# Nanobody design against a Bacteroidota alpha/beta hydrolase

Target, an alpha/beta hydrolase from Bacteroidota (possibly one domain of it): EQMIALAKMPFDFGDANISKITAPVLIISGDNDGLDKIELIKTYQLLGGAVAADLGAMPKSQLAIVPAQGHVTLMMQTATILNYLDSFLK

Starting nanobody, numbered sequentially along the chain: DVQLVESGGGLVQPGGSLRLSCAASGDTSGIYLMGWYRQAPGKQRELVATITDGGSTRYADSVKGRFTISRDNAKNTVYLQMNSLRPEDTAVYYCNAAILIFSYILVAYWGQGTLVTVSS

Predicted starting complex, target first:
């Protein structure tokens, strides 16, 4: 099932592969989905994010940490995911 | 990597119809959403229609009722049926796929675009 596979994925092992991503990405995580949020923020920084954009250009990659969501419940929030994705794809 | 190939663009008179196709190939596991965007000269790219893996559709207000997006899940192909075409629909139409990887990262892939010209 998707939930079992997802529970085994999310850890620090994306760092080397993440740094090779040159295209913009959208990171979407539930605040209680089991991902380490410190590592999630570090990943976003490697993608050029977490900067003070009011004084410069907005990074193309985006991060959403969605409150009160686990992984499964976040995946059921289709409207929320679509709102962030619509903004990202512009 | 995912590759997107659009087809079906062309020249059509106002009131006419066209059907665009976009086939996704390559590593197509994890497709979360596919859709169509368009860019007219001097304008920003704008949403036309999207369809999720589960079949939920969304349309820009300017095309609602005239355009229909559909998907062949087995072939990872989306279609845009465009009816009652107007000169303001003239644009390059881009296919897009959003791919979910590692269960929390969405990566966007874009096709090369297909030109639709609506002119008498």
């Amino acid at each position: 099932e998707q939930m079992i596979a997802l529970a085994k994925m999310p850890f620090d092992f994306g760092d080397a592969n993440i740094s090779k991503i040159t295209a913009p990405v959208l990171i979407i995580s539930g605040d209680n989905d089991g991902l380490d949020k410190i590592e999630l923020i570090k990943t976003y920084q490697l993608l050029g994010g977490a900067v003070a954009a009011d004084l410069g250009a907005m990074p193309k990659s985006q991060l959403a940490i969605v409150p009160a969501q686990g992984h499964v419940t976040l995946m059921m929030q289709t409207a929320t995911i679509l709102n962030y994705l619509d903004s990202f794809l512009k | 990597d995912v590759q997107l190939v659009e087809s079906g663009g062309g020249l059509v008179q106002p009131g006419g119809s066209l059907r665009l196709s976009c086939a996704a190939s390559g590593d197509t596991s994890g497709i979360y959403l596919m859709g169509w965007y368009r860019q007219a000269p001097g304008k920003q790219r704008e949403l036309v229609a999207t369809i999720t893996d589960g079949g939920s559709t969304r349309y820009a207000d300017s095309v609602k009722g005239r355009f229909t997006i559909s998907r062949d899940n087995a072939k990872n192909t989306v279609y845009l049926q465009m009816n009652s075409l107007r000169p303001e629909d003239t644009a390059v139409y881009y296919c897009n796929a959003a791919i979910l990887i590692f269960s929390y990262i969405l990566v966007a892939y874009w096709g090369q675009g297909t030109l639709v010209t609506v002119s008498s």

All structures and binding effects here are computed predictions, not experimental measurements.

## 1. L33Q

Consider L33Q in the binder's CDR1. Does it raise, lower, or preserve binding to the target?

It raises predicted binding. Leu33 rests against Leu85 on a target helix, and the more polar Gln33 does the same, so the contacts do not explain the gain. This variant becomes the template, the design on which further substitutions are made.

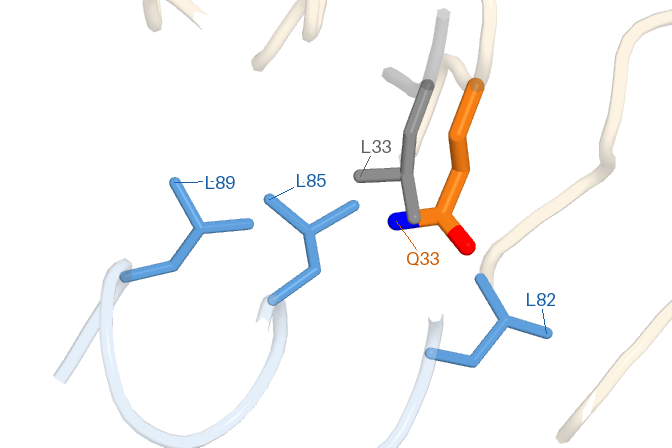
L33Q near target Leu82, Leu85 and Leu89, with the old side chain gray, the new one orange and target residues blue. Only one of the repeated predictions is pictured each time, with dashes for its possible hydrogen bonds; the discussion ignores those that don't recur across predictions.

## 2. R58W and L100V

Quick sanity check on R58W in CDR2 with L100V in CDR3: gain, loss, or wash?

A large predicted loss. The binder's Arg58 packs against target Leu82 and forms a salt bridge with Asp86, while its Leu100 has no stable contact. The variant cannot be placed confidently on the target. Losing Arg58 is a plausible cause, but the pair does not isolate it.

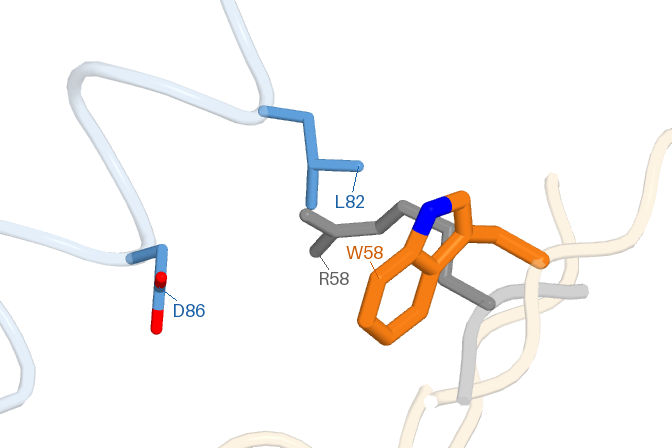
R58W beside target Leu82 and Asp86.

## 3. R58V and Y104N

True or false: R58V with Y104N in CDR3 would cost the binder some of its binding.

True; predicted binding falls sharply. The binder's Tyr104 lies against target Phe11, Ile27 and Leu35, and its backbone hydrogen-bonds to that of Ile28. Small, polar asparagine seems a poor match for that greasy patch, and valine cannot form the salt bridge. No reliable pose emerges, and either substitution could be responsible.

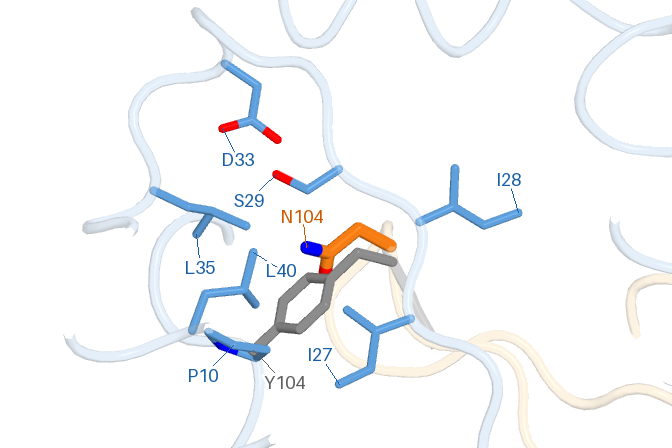
Y104N among target Pro10, Ile27, Ile28, Ser29, Asp33, Leu35 and Leu40.

## 4. Y104W

Does Y104W raise, lower, or preserve binding?

It lowers predicted binding. Trp104 keeps the backbone bond and the contacts with target Phe11 and Leu35, but trades Ile27 for Phe13. The larger ring probably fits less snugly against the target strand.

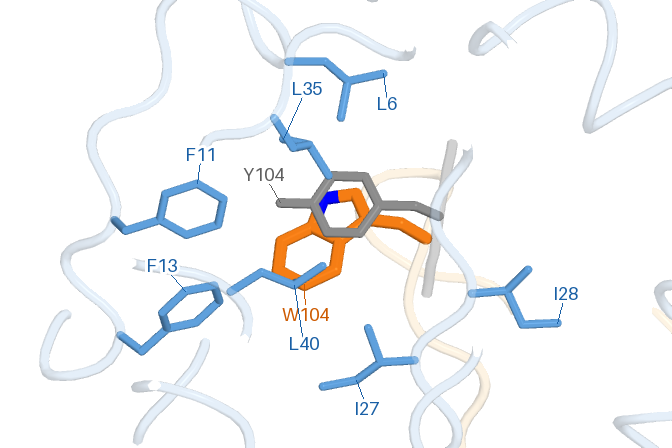
Y104W among target Leu6, Phe11, Phe13, Ile27, Ile28, Leu35 and Leu40.

## 5. R58E and Y104E

What of R58E with Y104E: gain, loss, or wash?

A heavy predicted loss, with no dependable pose. Glu58 would face the like charge of target Asp86, and Glu104 would bring a charge into a hydrophobic patch. Both are plausible penalties, and this variant cannot separate them.

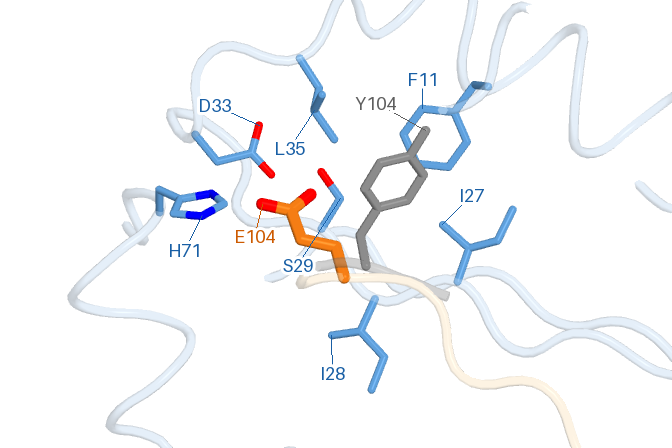
Y104E among target Phe11, Ile27, Ile28, Ser29, Asp33, Leu35 and His71.

## 6. R58W

True or false: R58W alone would weaken binding.

True, and by a wide predicted margin. The model again finds no convincing pose, so R58W is enough to produce a loss like that of variant 2. Tryptophan gives up the salt bridge to target Asp86 and may be too bulky beside Leu82.

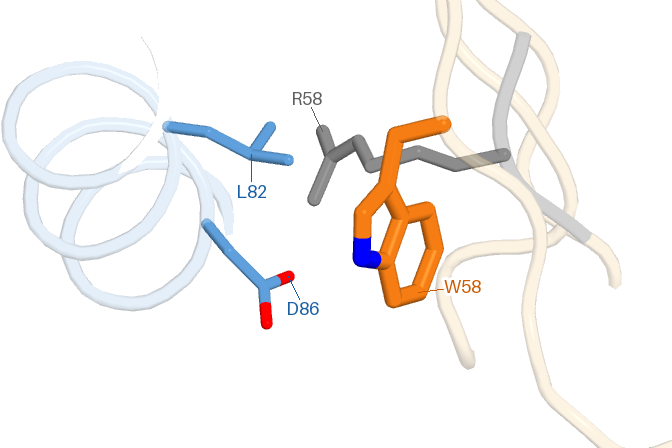
R58W next to target Leu82 and Asp86.

## 7. Y104G

Consider Y104G. Does binding rise, fall, or hold?

It is predicted to fall. Gly104 retains the backbone bond to target Ile28 but has no side chain to pack, and the binder's Ile105 loses target Val25. Farther along CDR3, Ala108 gains a backbone bond to target Pro24 and Tyr109 meets target Ala23, apparently too little to compensate.

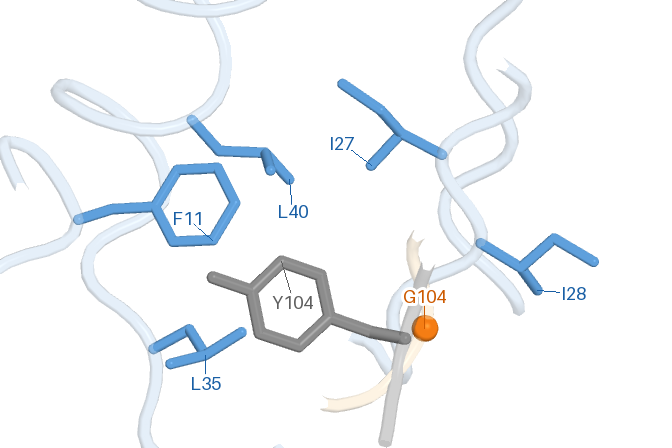
Y104G among target Phe11, Ile27, Ile28, Leu35 and Leu40.

## 8. R58G

Quick check on R58G: gain, loss, or wash?

A large predicted loss. Gly58 holds neither target Leu82 nor Asp86, and a new contact between binder Phe102 and target Phe13 does not make up for it. This suggests that position 58 needs a side chain that engages the helix. The template still carries only L33Q.

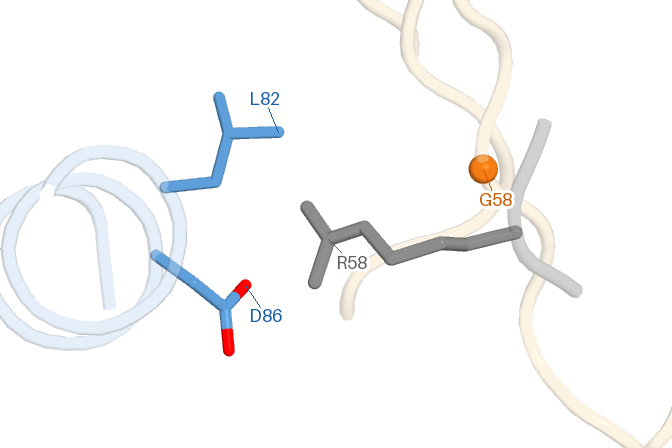
R58G beside target Leu82 and Asp86.

## 9. Y104F

True or false: Y104F would cost the binder some binding.

False; it gains predicted binding. Phe104 keeps all of tyrosine's contacts and adds target Phe13 and Leu40. Without the hydroxyl, the ring probably settles more comfortably among these nonpolar side chains. Y104F joins the template.

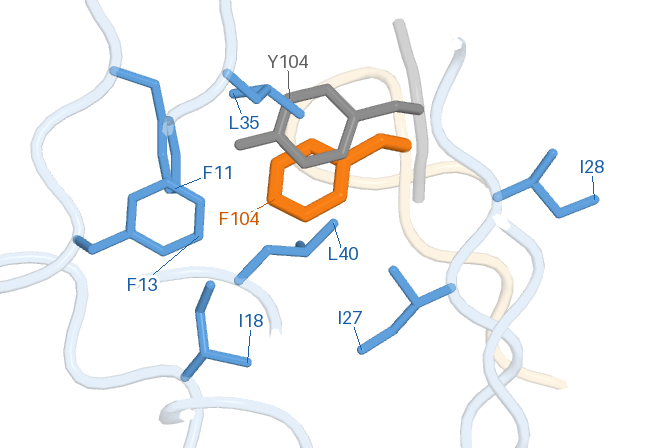
Y104F among target Phe11, Phe13, Ile18, Ile27, Ile28, Leu35 and Leu40.

## 10. L100S and F104L

Do L100S and F104L together raise, lower, or preserve binding?

They roughly preserve it in the prediction. Ser100 gives up only a glancing contact with target Met75. Leu104 keeps the backbone bond but leaves phenylalanine's patch for target Ile28, Leu74, Met75 and Ile81. Other contacts shift too: binder Ile105 moves from target Val25 to Ile27, and binder Phe102 loses target Ile18. An alternative hydrophobic fit seems to serve about as well, but the template is unchanged.

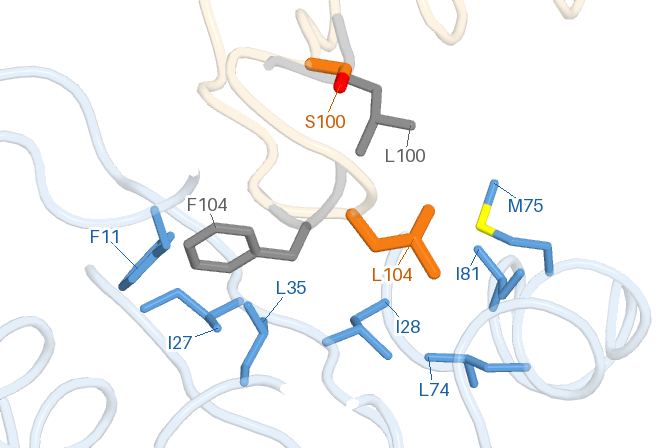
F104L and L100S with target Phe11, Ile27, Ile28, Leu35, Leu74, Met75 and Ile81.

## 11. F102V

Is F102V in CDR3 a gain, a loss, or a wash?

A steep predicted loss. The binder's Phe102 spans target Phe11 and Ile18, whereas Val102 reaches only Phe11. Binder Phe104 leaves Phe11 and picks up target Ile28, Met75 and Ile81, while binder Tyr32 and Thr52 lose target Ile81 and Leu82, respectively. The ring at 102 may help seat the whole loop.

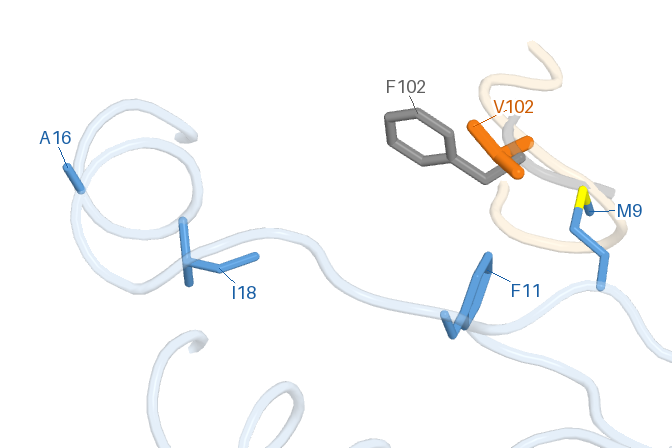
F102V near target Met9, Phe11, Ala16 and Ile18.

## 12. S103P

True or false: S103P in CDR3 would weaken binding.

True; the predicted drop is large. Ser103 only grazes target Leu6, His71 and Met75, while Pro103 packs against Phe11 and Leu35. Despite this and other new contacts, the binder's Phe102 loses target Ile18 and its Phe104 loses target Phe11. Proline's rigid backbone may pull both neighboring rings out of position.

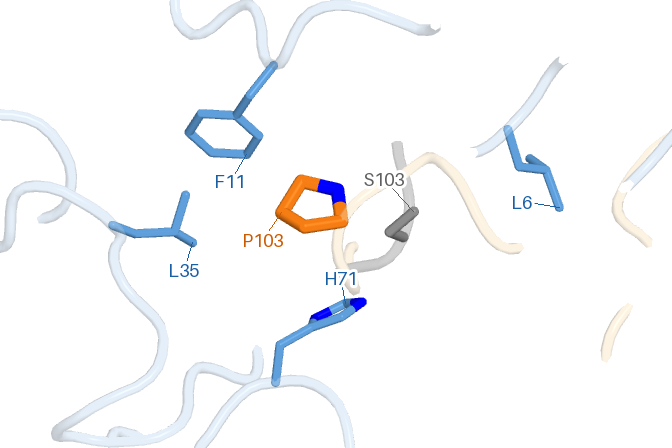
S103P near target Leu6, Phe11, Leu35 and His71.

## 13. N96F

Consider N96F at the base of CDR3. Does it raise, lower, or preserve binding?

It greatly lowers predicted binding. Asn96 sits against target Leu89, which might seem to invite a hydrophobic partner, yet the variant has no trustworthy pose. There may be no room for a ring here.

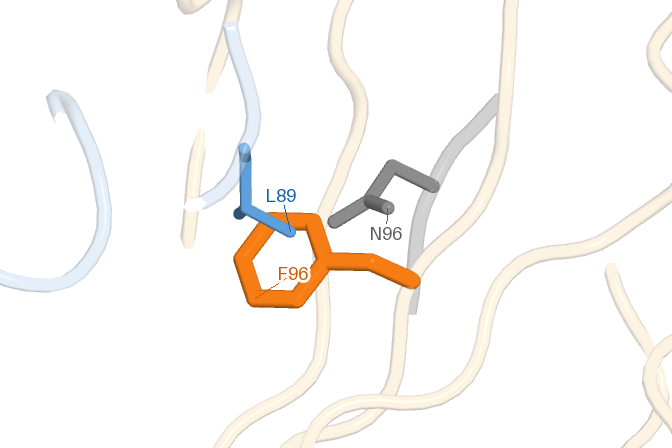
N96F beside target Leu89.

## 14. A98P

Quick check on A98P in CDR3: gain, loss, or wash?

A severe predicted loss. Ala98 contacts target Leu85, but with Pro98 the binder's placement becomes uncertain. Proline lacks a backbone NH and restricts the chain, so it may distort the start of the loop.

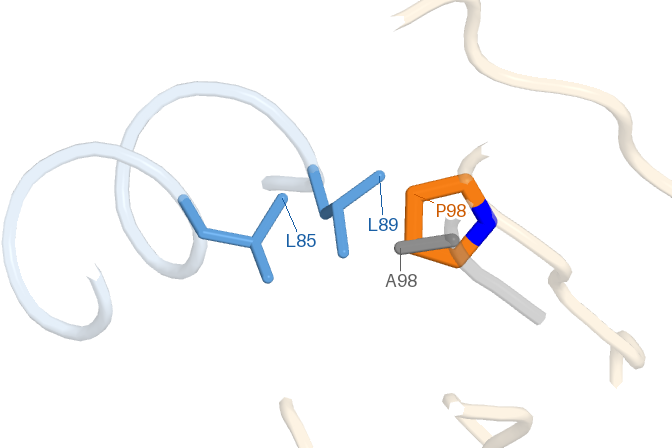
A98P near target Leu85 and Leu89.

## 15. R58L and L106Y

True or false: R58L with L106Y in CDR3 would cost the binder some binding.

False; predicted binding improves. In the template, Leu106 packs against target Leu26 and shares a backbone bond with it. Tyr106 keeps both and also reaches Ile28, Ile81 and Leu85, bridging the target's strand and helix.

Leu58 retains target Leu82 but gives up the salt bridge. Target Asp86 instead gains a hydrogen bond from Tyr37 and a contact with Leu47, both in the binder's framework. The salt bridge is therefore dispensable in this setting, although neither substitution can be credited alone. Both enter the template.

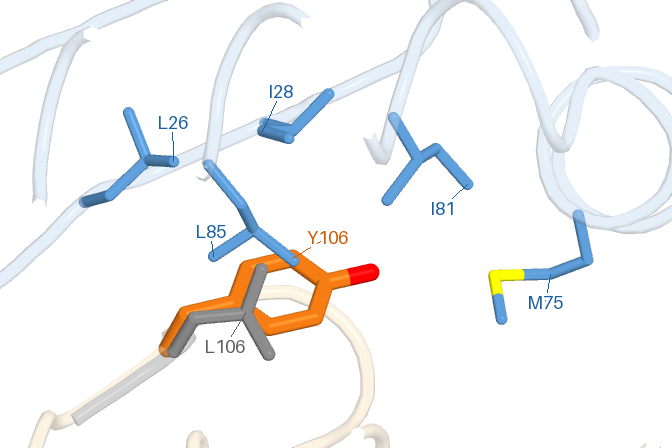
L106Y among target Leu26, Ile28, Met75, Ile81 and Leu85.

## 16. Y106A

Does Y106A raise, lower, or preserve binding?

It lowers predicted binding sharply, leaving no reliable pose. Alanine could still make the backbone bond but is too short to span target Leu26, Ile28, Ile81 and Leu85. Side-chain packing at 106 appears to anchor this template.

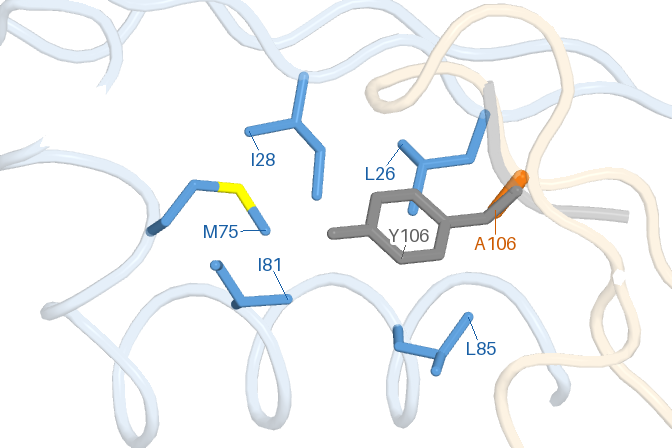
Y106A among target Leu26, Ile28, Met75, Ile81 and Leu85.

## 17. V107L

Is V107L in CDR3 a gain, a loss, or a wash?

A predicted wash. Val107 brushes target Ala23, Pro24 and Val25, while the longer Leu107 packs against Val25. That firmer contact seems to add little, and the template keeps valine.

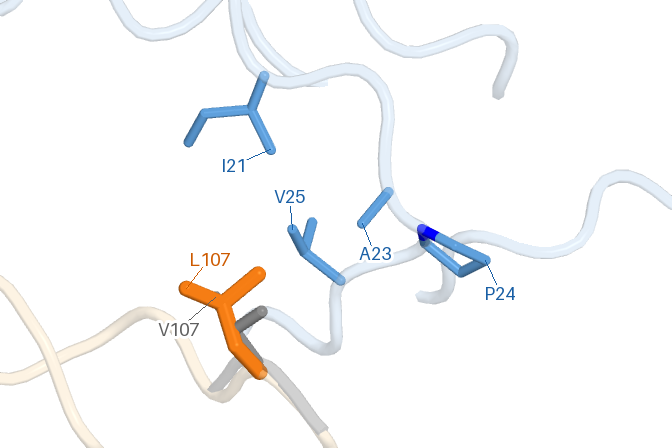
V107L near target Ile21, Ala23, Pro24 and Val25.

## What the target wants from a binder

The best design is variant 15, carrying L33Q, R58L, Y104F and L106Y. It is predicted to bind far better than the starting nanobody, with a confidently modelled interface.

Its sequence: DVQLVESGGGLVQPGGSLRLSCAASGDTSGIYQMGWYRQAPGKQRELVATITDGGSTLYADSVKGRFTISRDNAKNTVYLQMNSLRPEDTAVYYCNAAILIFSFIYVAYWGQGTLVTVSS

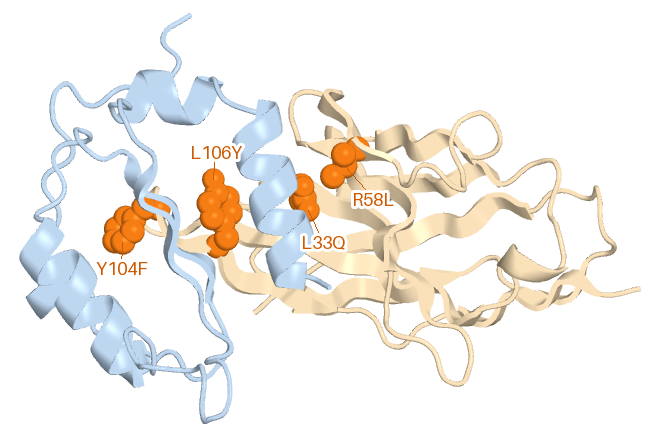
The final complex, with the target pale blue, the binder pale orange and side chains that differ from the start as orange spheres.

The predictions favor a CDR3 that pairs with the target's strand, through backbone bonds from binder 104 to target Ile28 and from binder 106 to target Leu26, and surrounds those bonds with hydrophobic packing. Phe102 covers target Phe11, Ala16 and Ile18, and Tyr106 fills the space between strand and helix. At 104, phenylalanine is favored over tyrosine, which beats both tryptophan and glycine; leucine does about as well as phenylalanine when paired with L100S.

Along the target helix, the predictions favor glutamine over leucine at binder 33, with compact Ala98 and Asn96 against target Leu85 and Leu89. Binder position 58 does best touching target Leu82, either as arginine or, alongside Tyr106, as leucine. Both arrangements give target Asp86 a polar partner.

The predictions argue against shrinking binder 102 to valine or 106 to alanine, and against proline at 98 or 103, phenylalanine at 96, and tryptophan or glycine at 58. Valine or glutamate at 58 and asparagine or glutamate at 104 also look unfavorable, though they appear only in pairs.